Q: What is the target?

A: A NifB/NifX family molybdenum-iron cluster-binding protein from Bacteroidota, or possibly one domain of it. The binder is a nanobody. Every structure and binding outcome here is predicted rather than measured.

Q: These are the starting sequences, each numbered sequentially rather than by an antibody scheme.

Target: MKIAIAASENHVKSQVDPHFGRCDWYCFFDTDTKQIEFVENTFRHHIEKAGCEAVDFMSGTGINIAIAGRFGSKVVEAFRANKIQMIVPEKAKTIEEIINQIK

Nanobody: QVQLQESGGGLVQPGGSLRLSCTASESISSFYIIGWYRQISGKERELVARIYGGNGKTDYSDSVKGRFTITRDNTKNTVYLQMNSLKRGDTAVYYCNAGYVASRRPEEIWGQGTQVTVSS

Modelled complex:
Amino acid sequence: MKIAIAASENHVKSQVDPHFGRCDWYCFFDTDTKQIEFVENTFRHHIEKAGCEAVDFMSGTGINIAIAGRFGSKVVEAFRANKIQMIVPEKAKTIEEIINQIK
Amino acid sequence: QVQLQESGGGLVQPGGSLRLSCTASESISSFYIIGWYRQISGKERELVARIYGGNGKTDYSDSVKGRFTITRDNTKNTVYLQMNSLKRGDTAVYYCNAGYVASRRPEEIWGQGTQVTVSS
Repeated sequence: MKIAIAASENHVKSQVDPHFGRCDWYCFFDTDTKQIEFVENTFRHHIEKAGCEAVDFMSGTGINIAIAGRFGSKVVEAFRANKIQMIVPEKAKTIEEIINQIK
Repeated sequence: QVQLQESGGGLVQPGGSLRLSCTASESISSFYIIGWYRQISGKERELVARIYGGNGKTDYSDSVKGRFTITRDNTKNTVYLQMNSLKRGDTAVYYCNAGYVASRRPEEIWGQGTQVTVSS
């Protein structure tokens, strides 16, 4: 199962970012292989297209679950259409804390 | 650097068929998205068809649904666009487009395009 976590920085001790479409980084975690990879959110600079481009990217990575503090309405609509579950943590958490809860 | 090469364009009568090919210089199994856009003269580029890498889901523009089919062959690093029931309005330059991750960044690349002309 593949999980994308919005991240404020490119390491596991960073916080889950409050904004899925505008975060600086995405942390990809594969629950089968336990691999962790950080990918820069280059789409955050594309003011008019950021949400659409991020959704296209995420849909192509094969994620099943997305985690962030907040999802914009267009992202919610698209992720539901692509059967990607969205999770908002109950409180502020680090990437490491999220990963440890899943393992 | 990843490169895309299109082929298969040409002149065809209305109602005819063509198959376009887009061959990548690297494995297409690592692309998060790959597909076809077209530019009709005097208009902006528009999506025709695409395949997502992760789940293999396909998208088609409304104007080509039921007539065009996108497929991929990972062993040949090639994506195909089968174009049936071609209409004069399908005349355009068709571009292959792909997205992949390099050095922790999403990157986009375009082919040079192949001309499709539908004319009697």

Where is the site?

A: It centres on a helical stretch of the target carrying D56, F57, S59, G60 and T61. Alongside are the target's strand residues W25, V39 and E40, then helical T42 and F43.

Q: In the nanobody, CDR2 Y52 hydrogen-bonds to target D56 and lies against it, S59 and G60. In CDR3, R104 rests on target W25 and pairs backbones with E40, while P106 sits against target V39, T42, F43 and F57. Is the Y52→H + R104→P + P106→L variant worth pursuing?

A: No, it is predicted to bind far worse, and no reliable complex emerges. Proline lacks the amide hydrogen often needed for backbone pairing, but any of these substitutions could be responsible.

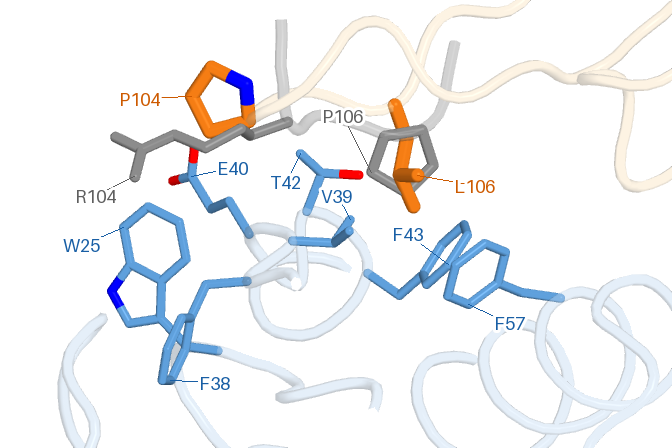
P106→L and R104→P near target W25, V39, E40 and F57, with old side chains gray, new ones orange and target residues blue. Here and below, any dashes link polar atoms that lie close in one sampled model; the discussion ignores those that don't recur across predictions.

Q: Nanobody A102, in CDR3, has no consistent contact with the target. Can A102→H be regarded as beneficial?

A: No, it is predicted to be inconsequential. Histidine finds no lasting partner either, so the starting design remains the parent sequence.

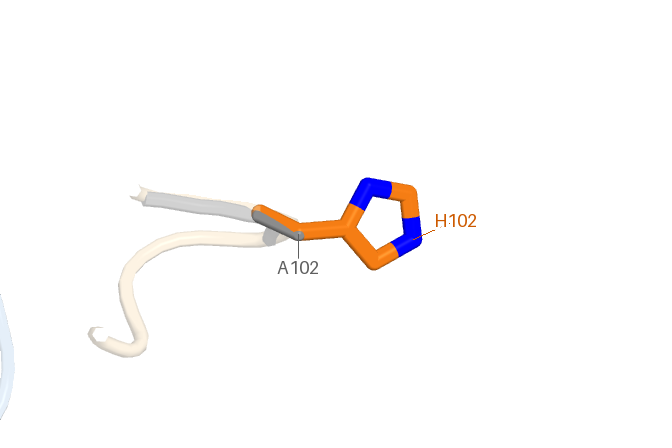
A102→H, with no target residue close enough to draw.

Q: Nanobody P106 sits against target V39, T42, F43 and F57. What's the verdict on P106→W alone?

A: Unfavourable, with much weaker predicted binding and no dependable pose. The patch is largely hydrophobic, but an indole may be too bulky for it, and the loop loses proline's rigidity.

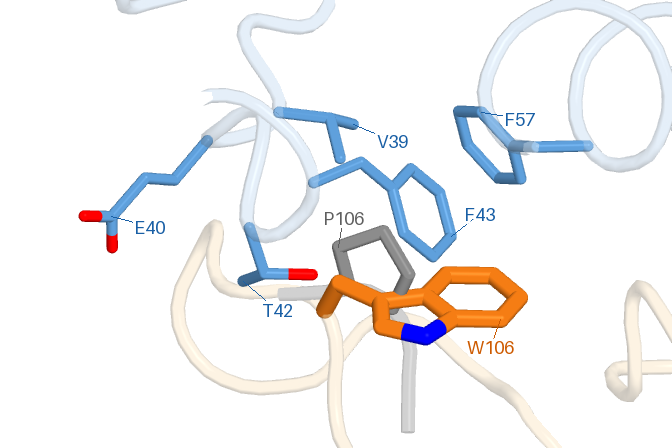
P106→W beside target V39, T42, F43 and F57.

Q: The nanobody's CDR1 Y32 covers target F57 and G60, its CDR2 R50 forms a salt bridge with target D56, and its R104 meets target W25 and E40. How does Y32→D + R50→E + R104→F alter recognition?

A: Predicted recognition worsens sharply, and the nanobody cannot be placed with confidence. Adding acids near target D56 plausibly causes repulsion, though the individual effects are inseparable.

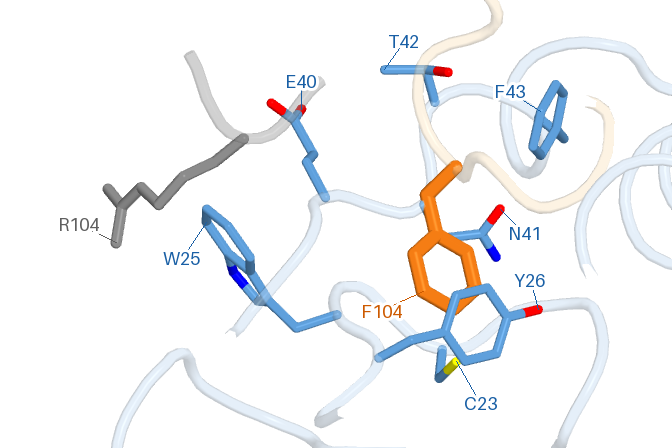
R104→F, overlaid on the parent's pose, near target W25, E40 and T42.

Q: Rate Y32→V alone, replacing the nanobody ring that covers target F57 and G60.

A: Very harmful, most likely. The prediction yields no credible pose. Valine is hydrophobic, but probably too short to span that surface.

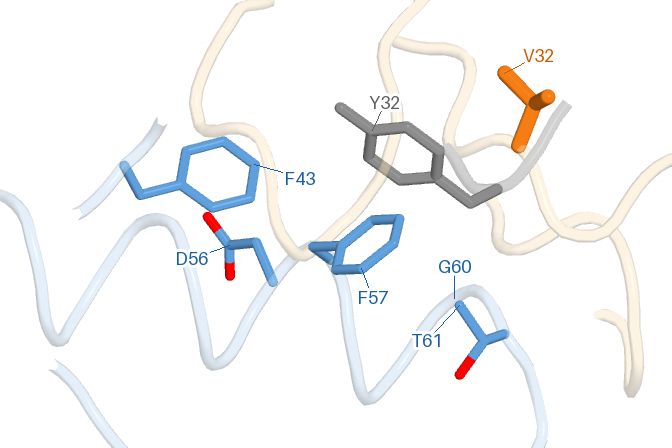
Y32→V, overlaid on the parent's pose, near target F57 and G60.

Q: Nanobody Y52 lies along target D56, S59 and G60 and hydrogen-bonds to D56. Is Y52→F worth pursuing?

A: Yes, it is predicted to bind better, and it becomes the parent sequence. The hydrogen bond goes, while the ring keeps its packing. Perhaps that bond never repaid the cost of stripping water from the hydroxyl.

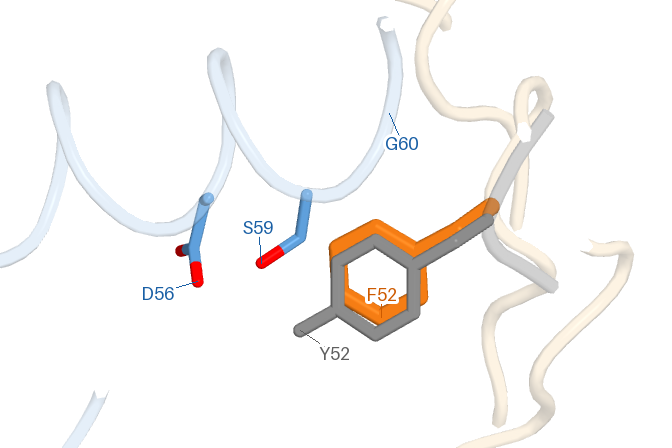
Y52→F against target D56, S59 and G60.

Q: Back at nanobody Y32, over target F57 and G60, can Y32→M be regarded as beneficial?

A: No, it is predicted to be strongly detrimental, leaving no trustworthy pose. Methionine is longer than valine, yet fares similarly, suggesting that a flat, rigid ring matters here.

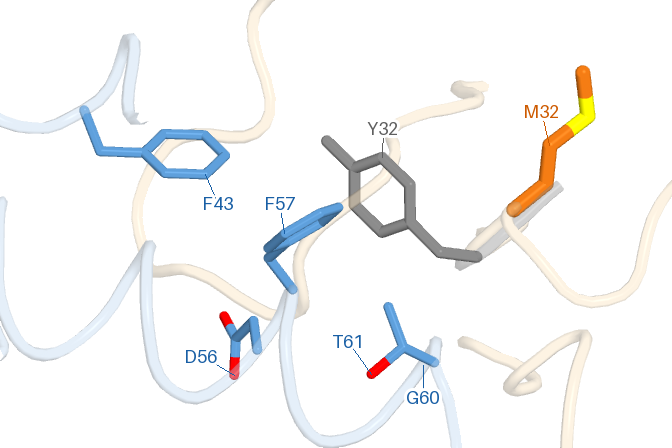
Y32→M, overlaid on the parent's pose, near target F57 and G60.

Q: Nanobody G99, in CDR3, makes no steady contact. What's the verdict on G99→R?

A: Favourable: predicted binding improves, and the parent sequence takes on R99. The arginine only grazes target D56, while nanobody I33 now packs against that aspartate. Extra positive charge near the acid may help, as may a better-ordered loop.

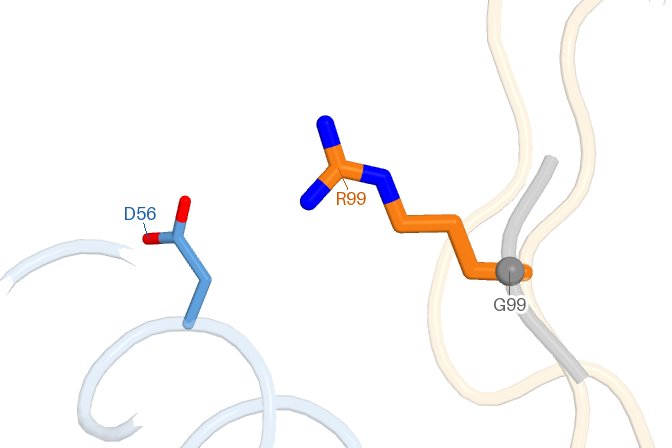
G99→R near target D56.

Q: With nanobody R99 just brushing target D56, how does R99→E alter recognition?

A: Recognition is predicted to worsen greatly, with no convincing complex. Glycine is tolerated here and arginine preferred, so repulsion between glutamate and target D56 is a reasonable inference.

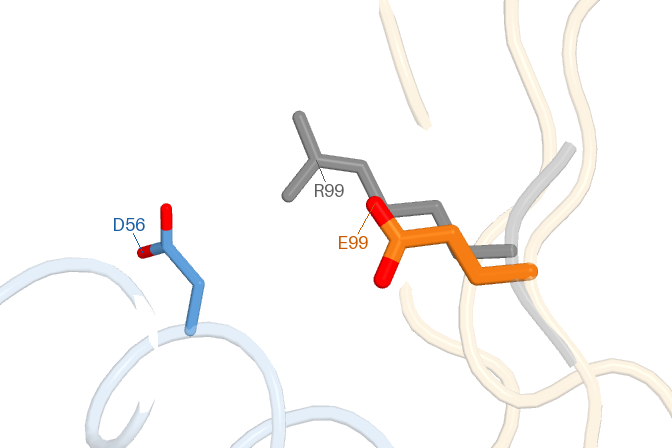
R99→E near target D56.

Q: Nanobody A102 still has no regular partner. Rate A102→H in the current parent sequence.

A: Neutral, most likely. The modelled histidine again stays clear of the target. Nanobody R105 loses its packing on target T42 at no evident cost, and the alanine is kept.

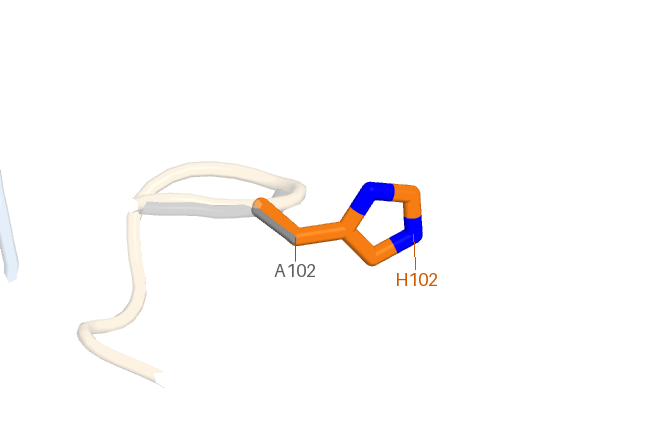
A102→H, with no target residue within drawing range.

Q: Nanobody T58, in CDR2, also lacks steady contact. Is T58→I worth pursuing?

A: Not for binding, which is predicted to stay about the same. Isoleucine doesn't engage the target either, and the parent sequence stands.

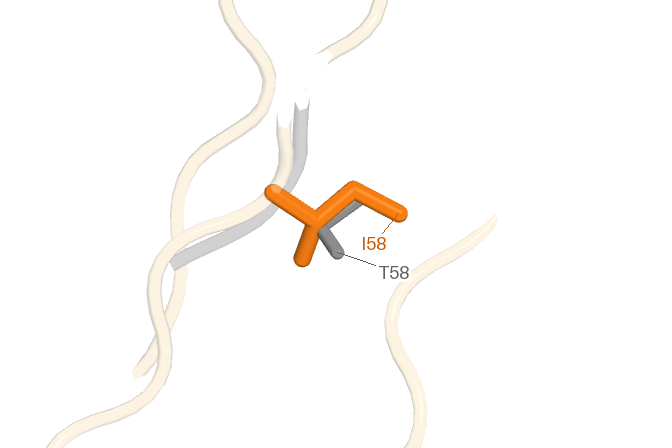
T58→I, with no target residue near enough to show.

Q: Nanobody Y32 covers target F57 and G60, nanobody F52 lies along target D56, S59 and G60, and nanobody G54 makes a backbone hydrogen bond with target G60. Can Y32→W + F52→W + G54→A be regarded as beneficial?

A: No, it is predicted to be highly detrimental. Yet W32 extends to target F43 and D56, W52 hydrogen-bonds to the target's D56 backbone, and A54 keeps its bond while touching target T61. Nanobody I33 and R105 lose their packing on target D56 and T42, respectively. Crowding is possible, but the contacts don't clearly explain the drop or single out a substitution.

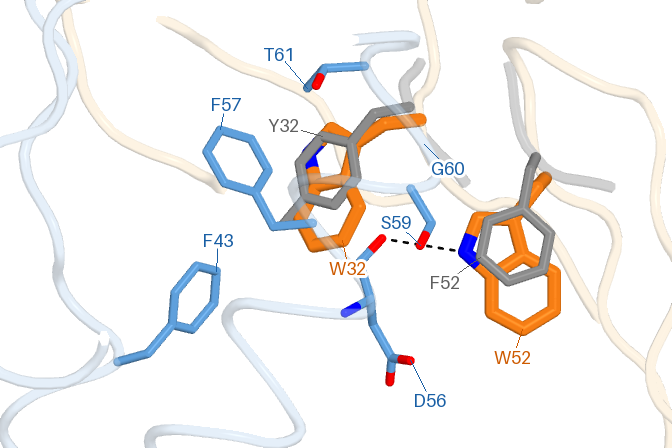
Y32→W and F52→W near target F43, D56, F57 and G60.

Q: In the nanobody, G53 skims target G60. R104 now rests on target N10 and W25, still pairing with E40, and P106 sits on target V39, F43 and F57. What's the verdict on G53→N + R104→I + P106→Y?

A: Unfavourable, with far weaker predicted binding and no settled pose. A large ring replacing the proline recalls P106→W, although the other substitutions may contribute.

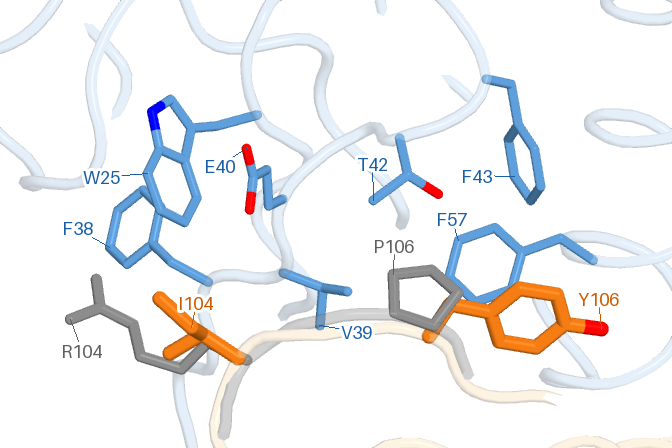
P106→Y and R104→I near target W25, V39, F43 and F57.

Q: Nanobody S30, in CDR1, has no persistent contact. How does S30→N alter recognition?

A: Predicted recognition is essentially unchanged. One small polar residue replaces another without engaging the target, and serine stays.

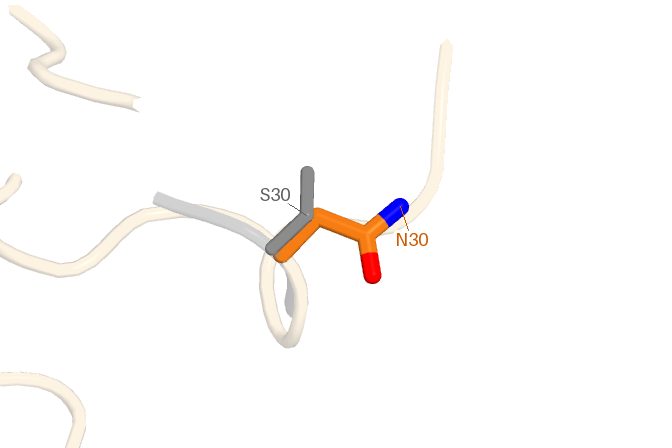
S30→N, with no target residue close enough to appear.

Q: Nanobody G54 hydrogen-bonds to target G60, backbone to backbone. Rate G54→S.

A: Neutral, most likely, so it isn't adopted. The modelled serine keeps that bond, adds one to the target's S59 backbone and touches target T61. Nanobody Y32 also reaches that threonine, while nanobody R105 leaves target T42. Added contacts need not improve a design.

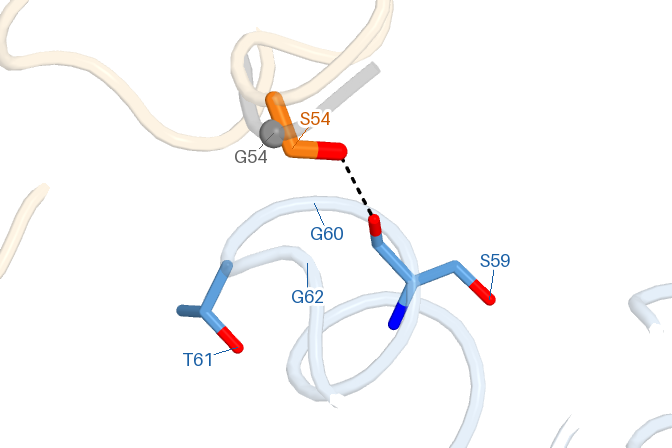
G54→S beside target S59, G60 and T61.

Q: Nanobody I33, in CDR1, packs against target D56. Is I33→R worth pursuing?

A: No, it is predicted to bind much worse. R33 forms a salt bridge with target D56, but nanobody R50 loses its own. The arginines seem to compete, in a space that may already hold enough positive charge.

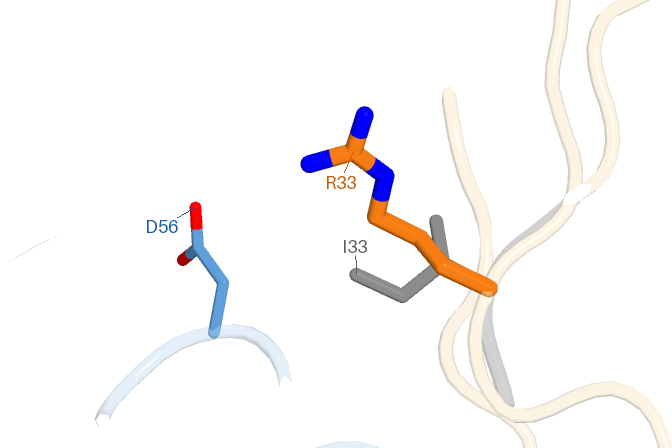
I33→R beside target D56.

Q: Nanobody P106 rests on target V39, F43 and F57. Can P106→G be regarded as beneficial?

A: No, it is predicted to be very detrimental. Glycine gives up that packing and makes only glancing contact with target T42, while nanobody R104 comes off target W25. Since both shrinking and enlarging the residue hurt, proline probably supplies a snug fit and holds the loop in shape.

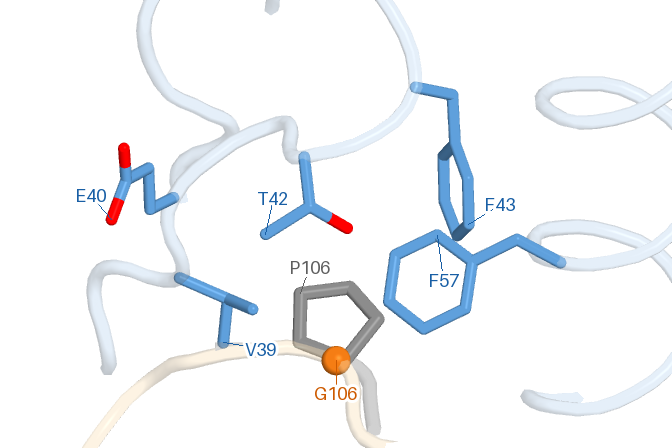
P106→G near target V39, T42, F43 and F57.

Q: Nanobody S30 and T58 lack steady contacts, and nanobody G53 skims target G60. What's the verdict on S30→N + G53→I + T58→I?

A: Favourable: predicted binding improves, and all three enter the parent sequence. N30 and I58 stay off the target and I53 still only skims target G60, but nanobody N55 gains a hydrogen bond to the target's S59 backbone. CDR2 may be subtly repositioned. S30→N and T58→I are each neutral alone, but without G53→I on its own, the credit belongs to the combination.

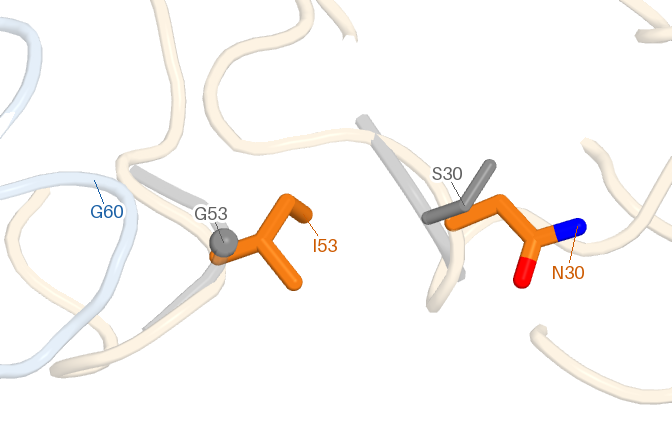
G53→I and S30→N, with target G60 drawn.

Q: Nanobody N55 hydrogen-bonds to the backbone of target S59. How does N55→P alter recognition?

A: Predicted recognition is about the same. Proline trades the hydrogen bond for packing on target G60, which suggests the bond is replaceable. The parent sequence keeps N55.

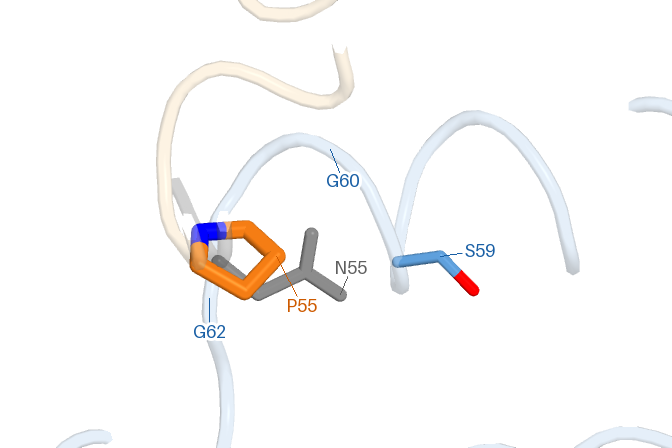
N55→P near target S59, G60 and G62.

Q: Which design is best overall?

A: The one carrying S30→N + Y52→F + G53→I + T58→I + G99→R. It is predicted to bind far better than the start, with a confidently modelled interface.

Its sequence: QVQLQESGGGLVQPGGSLRLSCTASESISNFYIIGWYRQISGKERELVARIFIGNGKIDYSDSVKGRFTITRDNTKNTVYLQMNSLKRGDTAVYYCNARYVASRRPEEIWGQGTQVTVSS

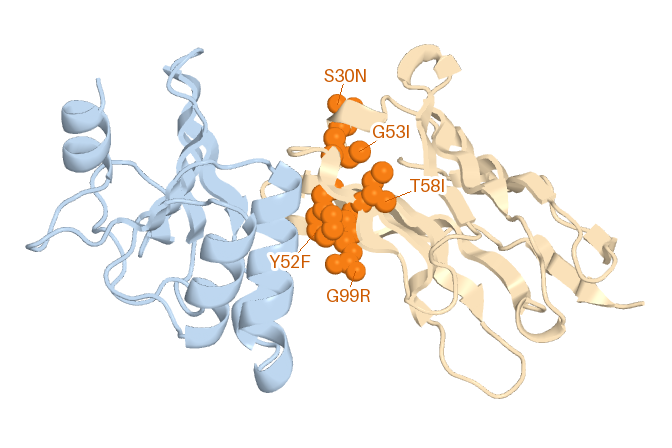
The final complex, with the target pale blue, the nanobody pale orange and side chains that differ from the start as orange spheres.

Q: What does this target want from a binder?

A: The predictions favour flat rings against its helix: nanobody Y32 over target F57 and G60, and phenylalanine at nanobody position 52 along target D56, S59 and G60. They also favour compact, rigid P106 on the target's V39, F43 and F57 patch, which nanobody V101 helps cover.

Around target D56, the preferred nanobody arrangement is R50 in the salt bridge, I33 packing and R99 nearby. At the edges, nanobody G54 and R104 make backbone hydrogen bonds with target G60 and E40, and nanobody R105 forms a salt bridge with that glutamate. The modelled interface retains R50, V101, R104 and R105, though none is varied alone. Nanobody positions 30, 54, 55, 58 and 102 tolerate the single substitutions tried.

The predictions argue against an acid near target D56, a competing arginine at nanobody position 33, valine or methionine in place of nanobody Y32, and either bulk or flexibility in place of nanobody P106.